Side-chain swaps in a nanobody against an RNA 2',3'-cyclic phosphodiesterase

The starting design is a nanobody modelled against helices and an adjoining loop of an RNA 2',3'-cyclic phosphodiesterase from Gammaproteobacteria. Every structure and binding outcome here comes from computation, and nothing has been measured.

Target: MKRLFFALWPDEAVRRQCTELAHRLLKAEDRSVNPGNLHVTLVFLGAVGDVLESAMVQAAGEMKKLQPVAIHFDELSFWRKPGIICLTSSNPDDKAMILAEHLSALVSSFGHSIDERSYRPHVTLIRKAKQSVQTEFEPIIWHSNTFCLVESCSAPGGVDYRVIRQWPLLG

Starting nanobody: QVQLQESGGGLVQPGGSLRLSCAASGSISSISIMGWYRQAPGKQRELVAAISLGGNATYADSVKGRFTISRDNAKNTVYLQMNSLKPEDTAVYYCTAFDPDRPKLYWGQGTQVTVSS

Computed backbone of the complex, before any changes:
Amino acid sequence: MKRLFFALWPDEAVRRQCTELAHRLLKAEDRSVNPGNLHVTLVFLGAVGDVLESAMVQAAGEMKKLQPVAIHFDELSFWRKPGIICLTSSNPDDKAMILAEHLSALVSSFGHSIDERSYRPHVTLIRKAKQSVQTEFEPIIWHSNTFCLVESCSAPGGVDYRVIRQWPLLG
Amino acid sequence: QVQLQESGGGLVQPGGSLRLSCAASGSISSISIMGWYRQAPGKQRELVAAISLGGNATYADSVKGRFTISRDNAKNTVYLQMNSLKPEDTAVYYCTAFDPDRPKLYWGQGTQVTVSS
């Protein structure tokens, strides 16, 4: 069984911008997210067996009419319950919301349980945060022409996210 | 709306064979992947086999080497050839068809397969 999720993955420019912002926000007892793990989650899957993984991979590849995503991350948000500081958008991209909705519908139609909470696109920058931090920053424009299936692997000191498949977003 | 009509279930002895068929009808122009799930009494529904438009098949480990999925794209029909049947294969078998444009996986009503001496 693999621990899987669907996500948007950053290009190098966006990764660098997020990393630099995270460095400016970091407090002594906080943990910044490993730059290699930066992402926008679309759908969490949790534990998935091989036959279901294969079926969903094939089904995802047949999805058409999905548009490229452009998210304007212009807000820093503190989410107290998970203890994170993340980038959010004051005006969420409709195409990202549609993509997440379609992937959720795909997963649910295959009988796999997913978290039904409202989807809020975000990039986690800081974990174990105790309180909010405010700073001025240039909005980070997250462009994606693909979406990915990602495996969460255990690693020394945390997790290592590995992109195992990706698909184009073709309008 | 997509309708799925299963046929070919029944009672068979251990070691025997059955061939299930499922025809898709209705709004089927965008149907891509077709497949079979099963549900044994008191168990959760599980994916048995799936096949893409291009004929790429995937199988649950419990049926590999014994079951073969195939499809006739002109008839929008999927088949499951079940050989070397065992009592643990006893279940209701459900045909599925995936429409990536909605997206949605459609389900048939199911056909009973019983493997018993």
């Amino acid at each position: 069984m693999k621990r899987l999720f669907f996500a948007l993955w950053p290009d190098e420019a966006v990764r660098r911008q997020c990393t630099e912002l995270a460095h400016r926000l970091l407090k002594a007892e906080d943990r910044s997210v490993n730059p290699g793990n930066l992402h926008v989650t679309l759908v969490f899957l949790g534990a998935v067996g091989d036959v279901l993984e294969s079926a969903m991979v094939q089904a995802a590849g047949e999805m058409k009419k999905l548009q490229p995503v452009a998210i304007h991350f212009d807000e820093l948000s503190f989410w107290r319950k998970p203890g994170i500081i993340c980038l959010t958008s004051s005006n969420p991209d409709d195409k990202a919301m549609i993509l997440a909705e379609h992937l959720s519908a795909l997963v649910s139609s295959f009988g796999h349980s997913i978290d039904e909470r409202s989807y809020r696109p975000h990039v986690t920058l800081i974990r174990k945060a105790k309180q909010s931090v405010q700073t001025e920053f240039e909005p980070i424009i997250w462009h994606s022409n693909t979406f990915c299936l990602v495996e969460s692997c255990s690693a020394p000191g945390g997790v290592d996210y590995r992109v195992i498949r990706q698909w184009p977003l073709l309008g | 709306q997509v309708q799925l009509q299963e046929s070919g279930g029944g009672l068979v002895q251990p070691g025997g064979s059955l061939r299930l068929s499922c025809a898709a009808s209705g709004s089927i122009s965008s149907i891509s992947i077709m497949g079979w799930y099963r549900q044994a009494p008191g168990k959760q529904r599980e994916l048995v086999a799936a096949i893409s438009l291009g004929g790429n098949a995937t199988y649950a480990d419990s049926v590999k080497g014994r079951f073969t999925i195939s499809r006739d794209n002109a008839k929008n029909t999927v088949y499951l050839q079940m050989n070397s049947l065992k009592p643990e294969d006893t279940a209701v078998y459900y045909c599925t068809a995936f429409d990536p444009d909605r997206p949605k996986l459609y389900w048939g009503q199911g056909t009973q397969v019983t493997v018993s001496s």

Numbering runs sequentially along each chain and follows no antibody scheme. In CDR1, S32 rests on target E62, and I33 on target Q58 and A59. In CDR2, T58 meets target S54. From CDR3, F98 lies against target A59, L106 and F110, P100 against target E62 and M63, P103 against target H102 and A105, and L105 against target S109 and F110. In the framework, L47 covers target V51 and L52, while Y37 hydrogen-bonds to the backbone of target F110.

Each candidate carries swaps in the nanobody and is compared with the baseline, the best design so far.

1. In CDR3, P100 rests on target E62 and M63, D101 has no steady partner, and L105 meets target S109 and F110. What do P100→L, D101→N and L105→N do to predicted affinity? Result: They reduce it sharply, and the baseline stays. The candidate has no reliable placement on the target. Losing proline's stiffness or leucine's hydrophobic contact could be responsible.

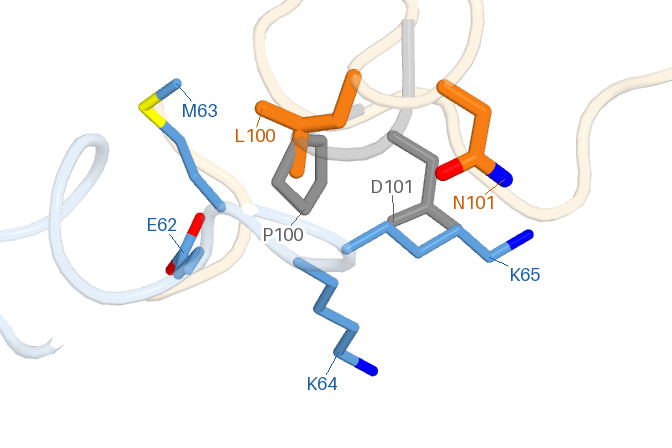
P100→L and D101→N near target E62, M63, K64 and K65, with old side chains gray, new ones orange and target residues blue. Dashes in these pictures mark polar contacts in a single prediction; the text counts only contacts that most of the models share.

2. Is P100→Q alone, at the proline touching target E62 and M63, predicted to be harmful or helpful? Result: Harmful, apparently, so it is dropped. The binding arrangement becomes uncertain. Proline's ring restricts the backbone and may hold CDR3 in shape, which flexible glutamine cannot do.

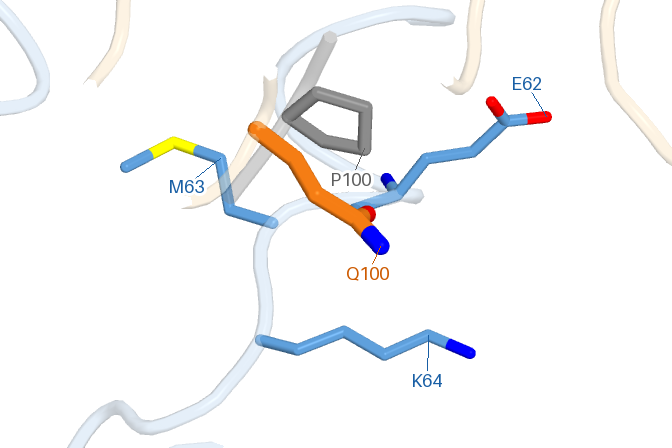
P100→Q beside target E62, M63 and K64.

3. Y59 in CDR2 grazes target V51, and L105 lies on target S109 and F110. If we make Y59→G and L105→F, do we lose predicted affinity? Result: Yes, it falls steeply, and neither swap is kept. No dependable pose emerges. Phenylalanine is hydrophobic but may fit leucine's space poorly, though the glycine's share is unknown.

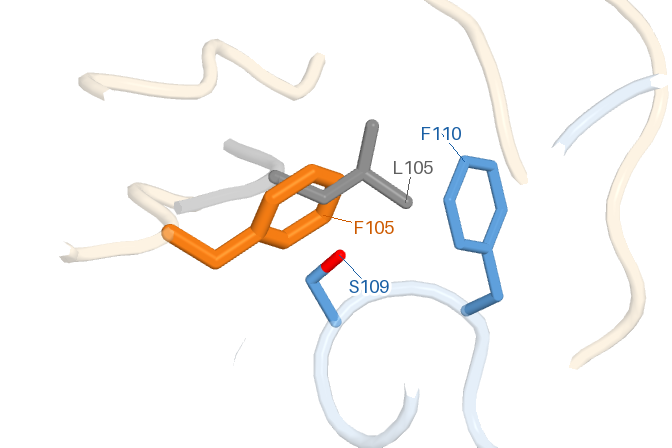
L105→F beside target S109 and F110.

4. In CDR2, N56 brushes target Q58 and T58 meets target S54, while CDR3's F98 covers target A59, L106 and F110. What verdict describes the predicted binding consequence of N56→S, T58→S and F98→I? Result: Decline. It is large, and the baseline stands. The candidate cannot be placed with confidence. All three side chains shrink, and removing the ring from a hydrophobic patch is a plausible cost.

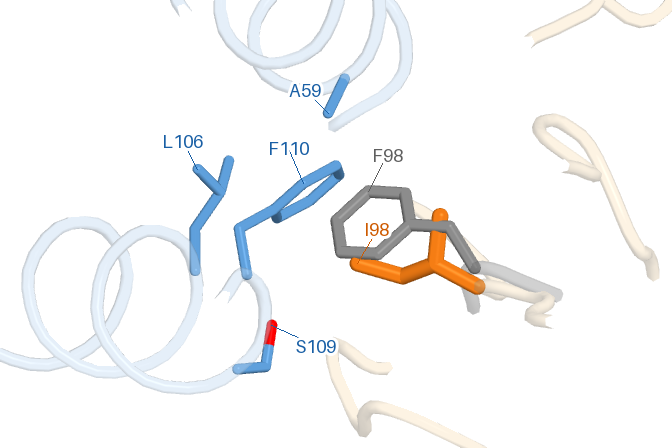
F98→I, overlaid on the baseline's pose, with target A59, L106, S109 and F110.

5. I33 touches target Q58 and A59, F98 the patch around target L106, and P100 target E62 and M63. How do I33→Y, F98→I and P100→M affect predicted affinity? Result: They lower it greatly and are discarded. The pose is again uncertain. Tyrosine may crowd the helix, but the simultaneous loss of the aromatic ring and the proline leaves the cause open.

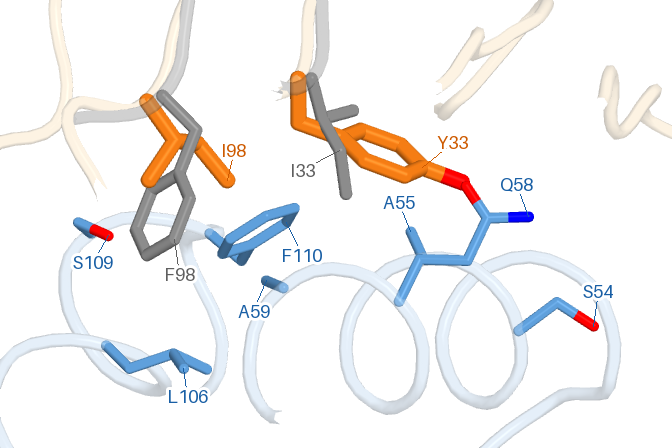
F98→I and I33→Y, overlaid on the baseline's pose, near target Q58, A59, L106 and F110.

6. S52 in CDR2 skims target Q58, Y59 skims target V51, and D101 has no regular contact. Are S52→N, Y59→F and D101→R expected to harm or help binding? Result: They harm it, apparently, and the baseline remains. N52 and F59 keep the same faint contacts, and R101 just reaches target K64. P103 gains target M63, and framework W107 gains target F110. These contacts do not explain the loss, although arginine near a lysine could be repelled.

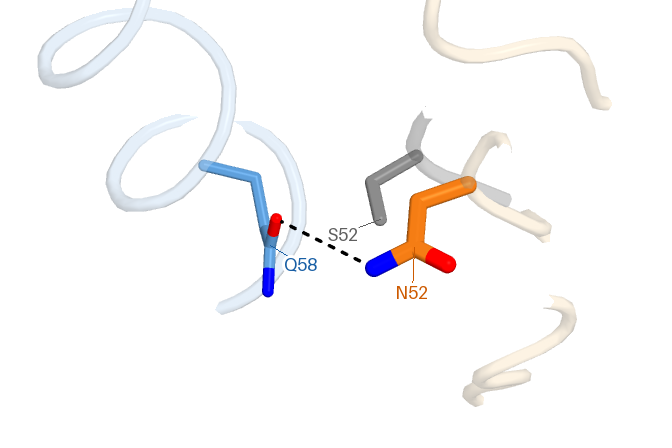
S52→N beside target Q58.

7. S32 leans on target E62, I33 on target Q58 and A59, and L105 on target S109 and F110. Do S32→N, I33→F and L105→K cost predicted affinity? Result: Yes, a great deal, and none is retained. The model finds no convincing arrangement. Larger CDR1 side chains may crowd the helix, and charged lysine seems a poor partner for target F110.

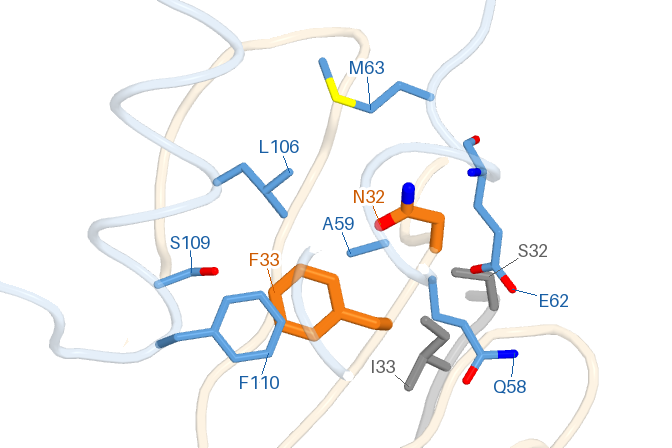
I33→F and S32→N near target Q58, A59, E62 and F110.

8. T58 contacts target S54, P100 target E62 and M63, and P103 target H102 and A105. What is the modelled effect on binding of T58→F, P100→W and P103→L? Result: Decline. The baseline is unchanged, and the candidate's position is unresolved. Added bulk at any of these sites could interfere, and replacing P100 has already proved costly on its own in the predictions.

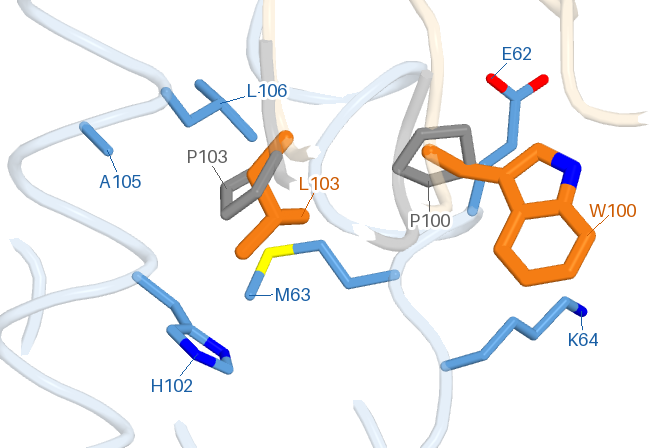
P103→L and P100→W near target E62, M63, H102 and A105.

9. Y59 lightly touches target V51, F98 sits on target A59, L106 and F110, and D101 lacks a steady partner. What do Y59→S, F98→Y and D101→F do to predicted affinity? Result: They leave it about the same and are not adopted. Y98 keeps the ring's packing and adds a hydrogen bond to the backbone of target A59. S59 still grazes target V51, F101 lies on target K64 and K65, and I33 reaches target E62. However, nanobody D61 comes close to target D50, and repulsion between them may offset the gains.

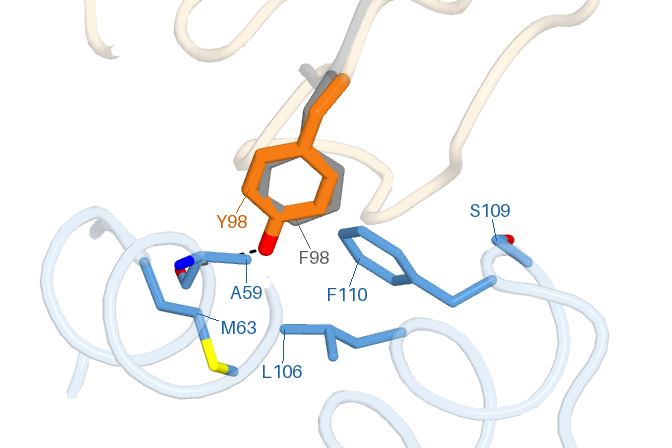
F98→Y among target A59, M63, L106, S109 and F110.

10. I33 rests on target Q58 and A59, while Y59 makes only a glancing contact with target V51. Is pairing I33→L with Y59→G predicted to harm or help? Result: It helps, apparently, and this candidate becomes the baseline. L33 touches target A55, Q58 and F110, while G59 remains marginal. Leucine branches farther from the backbone, which may let it reach the hydrophobic patch, though neither swap is tested alone. The tolerated glycine also points suspicion at L105→F in candidate 3.

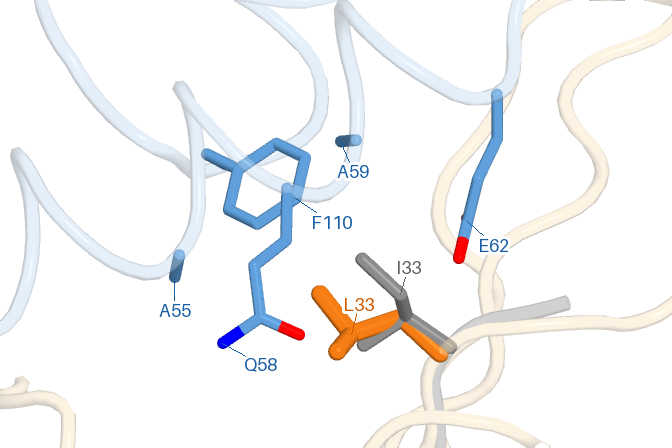
I33→L near target A55, Q58, A59, E62 and F110.

11. K104 in CDR3 brushes target S109. L105 lies on target S109 and F110, and now makes a backbone hydrogen bond to that serine. If we make K104→R and L105→V, do we lose predicted affinity? Result: Yes, it drops heavily, so the baseline holds. Both positions keep their contacts, and Y37 settles against target F110. Yet S32 loses its packing on target E62, F98 on target F110, and P100 on target M63. The shorter valine may shift how the nanobody sits, although arginine could contribute.

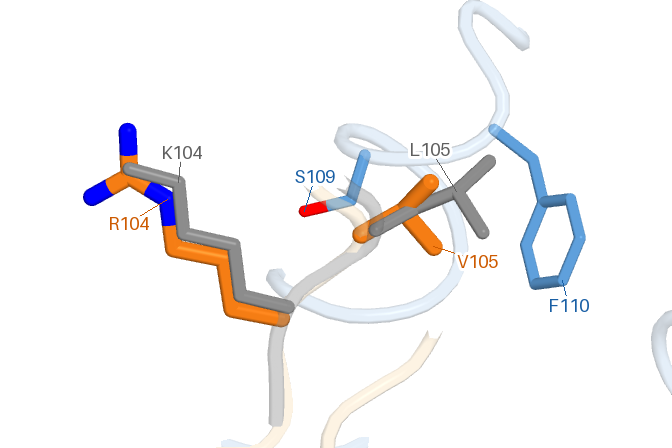
L105→V and K104→R beside target S109 and F110.

12. S32 in CDR1 presses against target E62 and hydrogen-bonds to it. Which verdict describes the predicted binding consequence of S32→G? Result: Improvement. It is large, and G32 joins the baseline. Glycine hardly touches target E62, but L33 and CDR2's L53 now form backbone hydrogen bonds to it. S52 settles onto target Q58 as L33 leaves it. Removing the side chain probably lets the glutamate approach the nanobody's backbone, so giving up a direct hydrogen bond can pay.

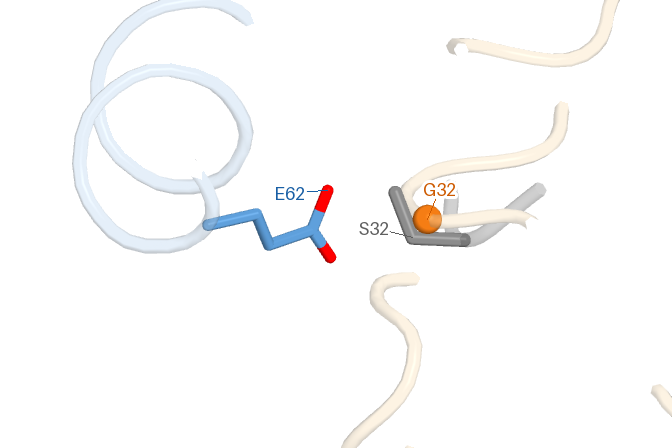
S32→G beside target E62.

13. S52 now rests on target Q58, and F98 spans target A59, M63, L106 and F110. What happens to predicted affinity with S52→N and F98→I? Result: It falls sharply, and both are rejected. N52 keeps target Q58, but I98 retains only target L106 and F110. L105 loses target F110 and its hydrogen bond to target S109. D101 trades a salt bridge with target K65 for a hydrogen bond to the backbone of target K64, and T58 gains target A55. Isoleucine probably underfills the ring's space, though the asparagine may also matter.

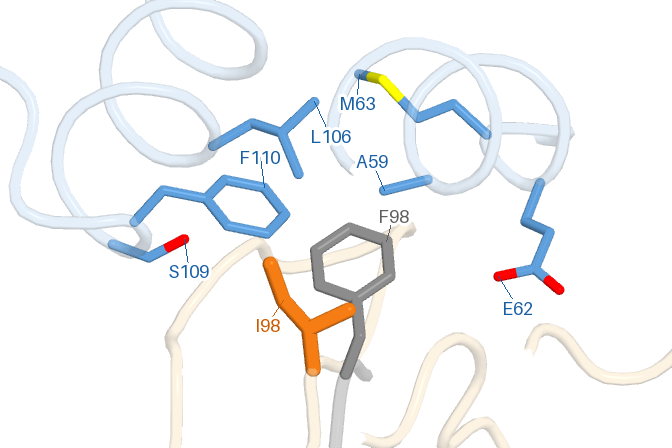
F98→I among target A59, E62, M63, L106, S109 and F110.

14. T58 in CDR2 lies against target S54. Is T58→V harmful or helpful to predicted binding? Result: Neither, apparently, and threonine stays. The similarly shaped valine makes the same contact, suggesting that the hydroxyl adds little.

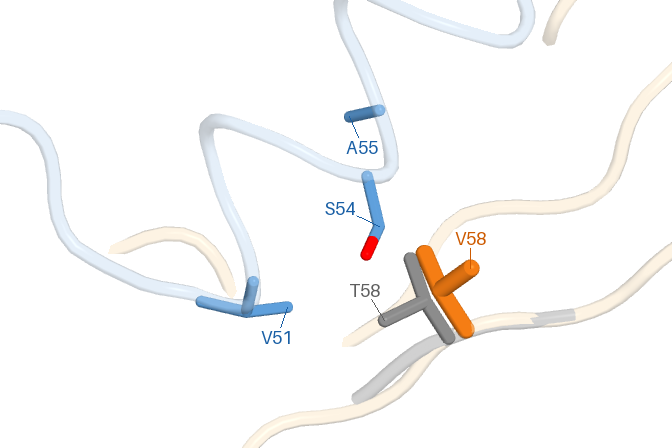
T58→V near target V51, S54 and A55.

15. G59 grazes target V51, while D101 rests on target K65 and forms a salt bridge with it. If we make G59→Y and D101→E, do we lose predicted affinity? Result: No, it is roughly kept, and the baseline stays. Y59 remains peripheral, and E101 preserves the bridge while leaning on target K64. T58 gains target V51, F98 trades target M63 and F110 for E62, and P100 exchanges target M63 for a backbone hydrogen bond with target K64. These shifts seem to balance.

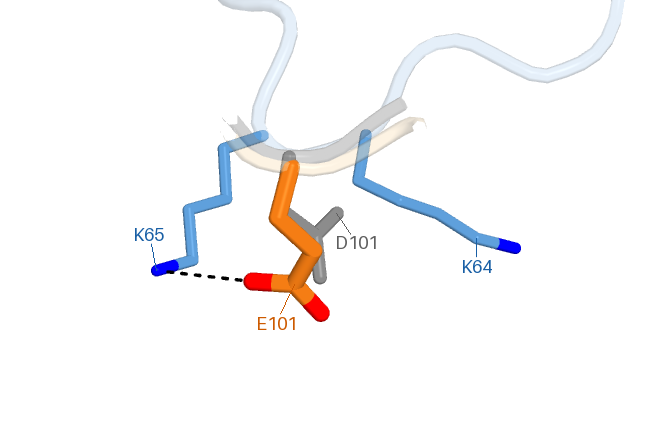
D101→E beside target K64 and K65.

16. G54 in CDR2 has no steady partner, P103 touches target M63, H102 and A105, and K104 skims target S109. What do G54→A, P103→S and K104→L mean for predicted binding? Result: Improvement. All three enter the baseline. S103 packs against and hydrogen-bonds to target H102, and makes a backbone-to-backbone hydrogen bond with target L106. L104 covers target A105, while nanobody A54 still has no regular contact. P100 moves from target M63 to K64, bonding to its backbone, F98 trades target F110 for E62, and D101 loses its salt bridge. Serine's hydrogen bonding and leucine's hydrophobic contact are plausible benefits, but no swap is isolated.

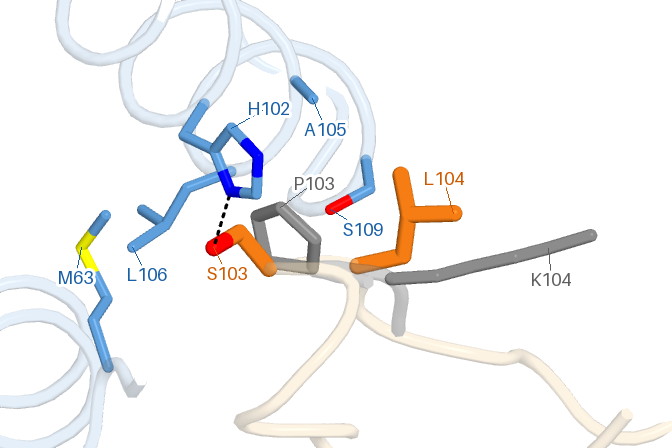
P103→S and K104→L near target M63, H102, A105, L106 and S109.

17. P100 lies on target E62 and K64 and bonds to the latter's backbone, while D101 brushes target K64, K65 and H102. What do P100→N and D101→G do to predicted affinity? Result: They reduce it greatly and are dropped. N100 keeps proline's contacts, and G101 loses only the faint one with target K65. Contacts explain little here, but both swaps free the backbone and may leave CDR3 too flexible.

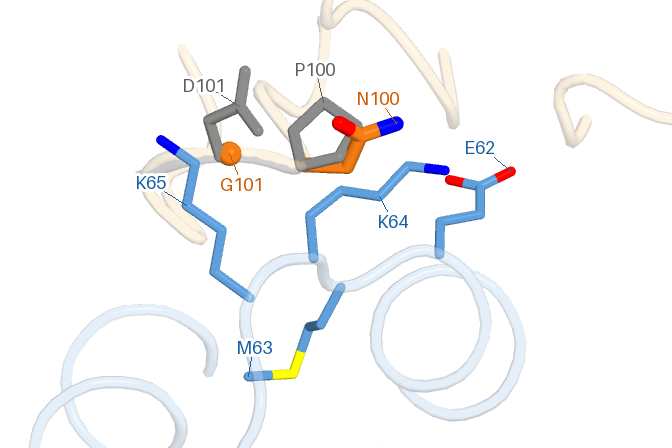
P100→N and D101→G near target E62, M63, K64 and K65.

The best design overall is candidate 16, which carries S32→G, I33→L, G54→A, Y59→G, P103→S and K104→L. It has a confidently modelled interface and is predicted to bind far better than the start.

Final nanobody: QVQLQESGGGLVQPGGSLRLSCAASGSISSIGLMGWYRQAPGKQRELVAAISLAGNATGADSVKGRFTISRDNAKNTVYLQMNSLKPEDTAVYYCTAFDPDRSLLYWGQGTQVTVSS

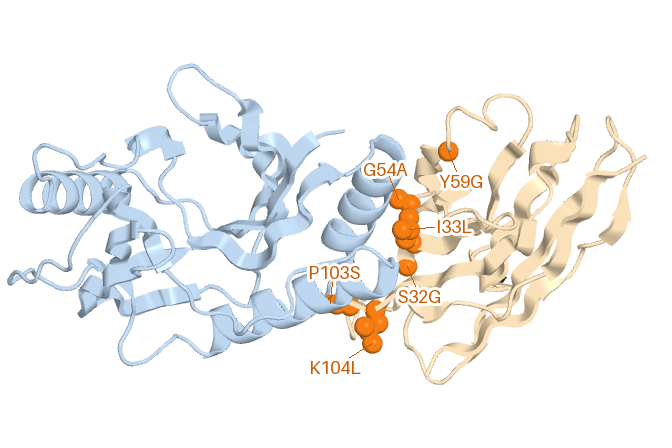
The whole final complex, with the target pale blue, the nanobody pale orange and side chains that differ from the start as orange spheres.

The predictions favor hydrophobic side chains of the right shape over the patch formed by target A55, A59, L106 and F110. That means leucine at nanobody positions 33 and 105 and an aromatic ring at 98, with framework Y37 and W107 hydrogen-bonding to the target backbone nearby. Around target E62, they favor glycine at 32, apparently to open access to the nanobody's backbone, and proline at 100, probably to brace CDR3. Beside target H102 and A105, they favor small, polar S103 with hydrophobic L104, although these arrive together with the swap at 54.

Nanobody position 58 accepts threonine or valine, 59 appears tolerant, and a salt bridge from 101 seems dispensable. The predictions argue against replacing P100 or L105, putting isoleucine at 98, or placing an aromatic ring at 33. Of these cautions, only the one about P100 is backed by a swap tested alone.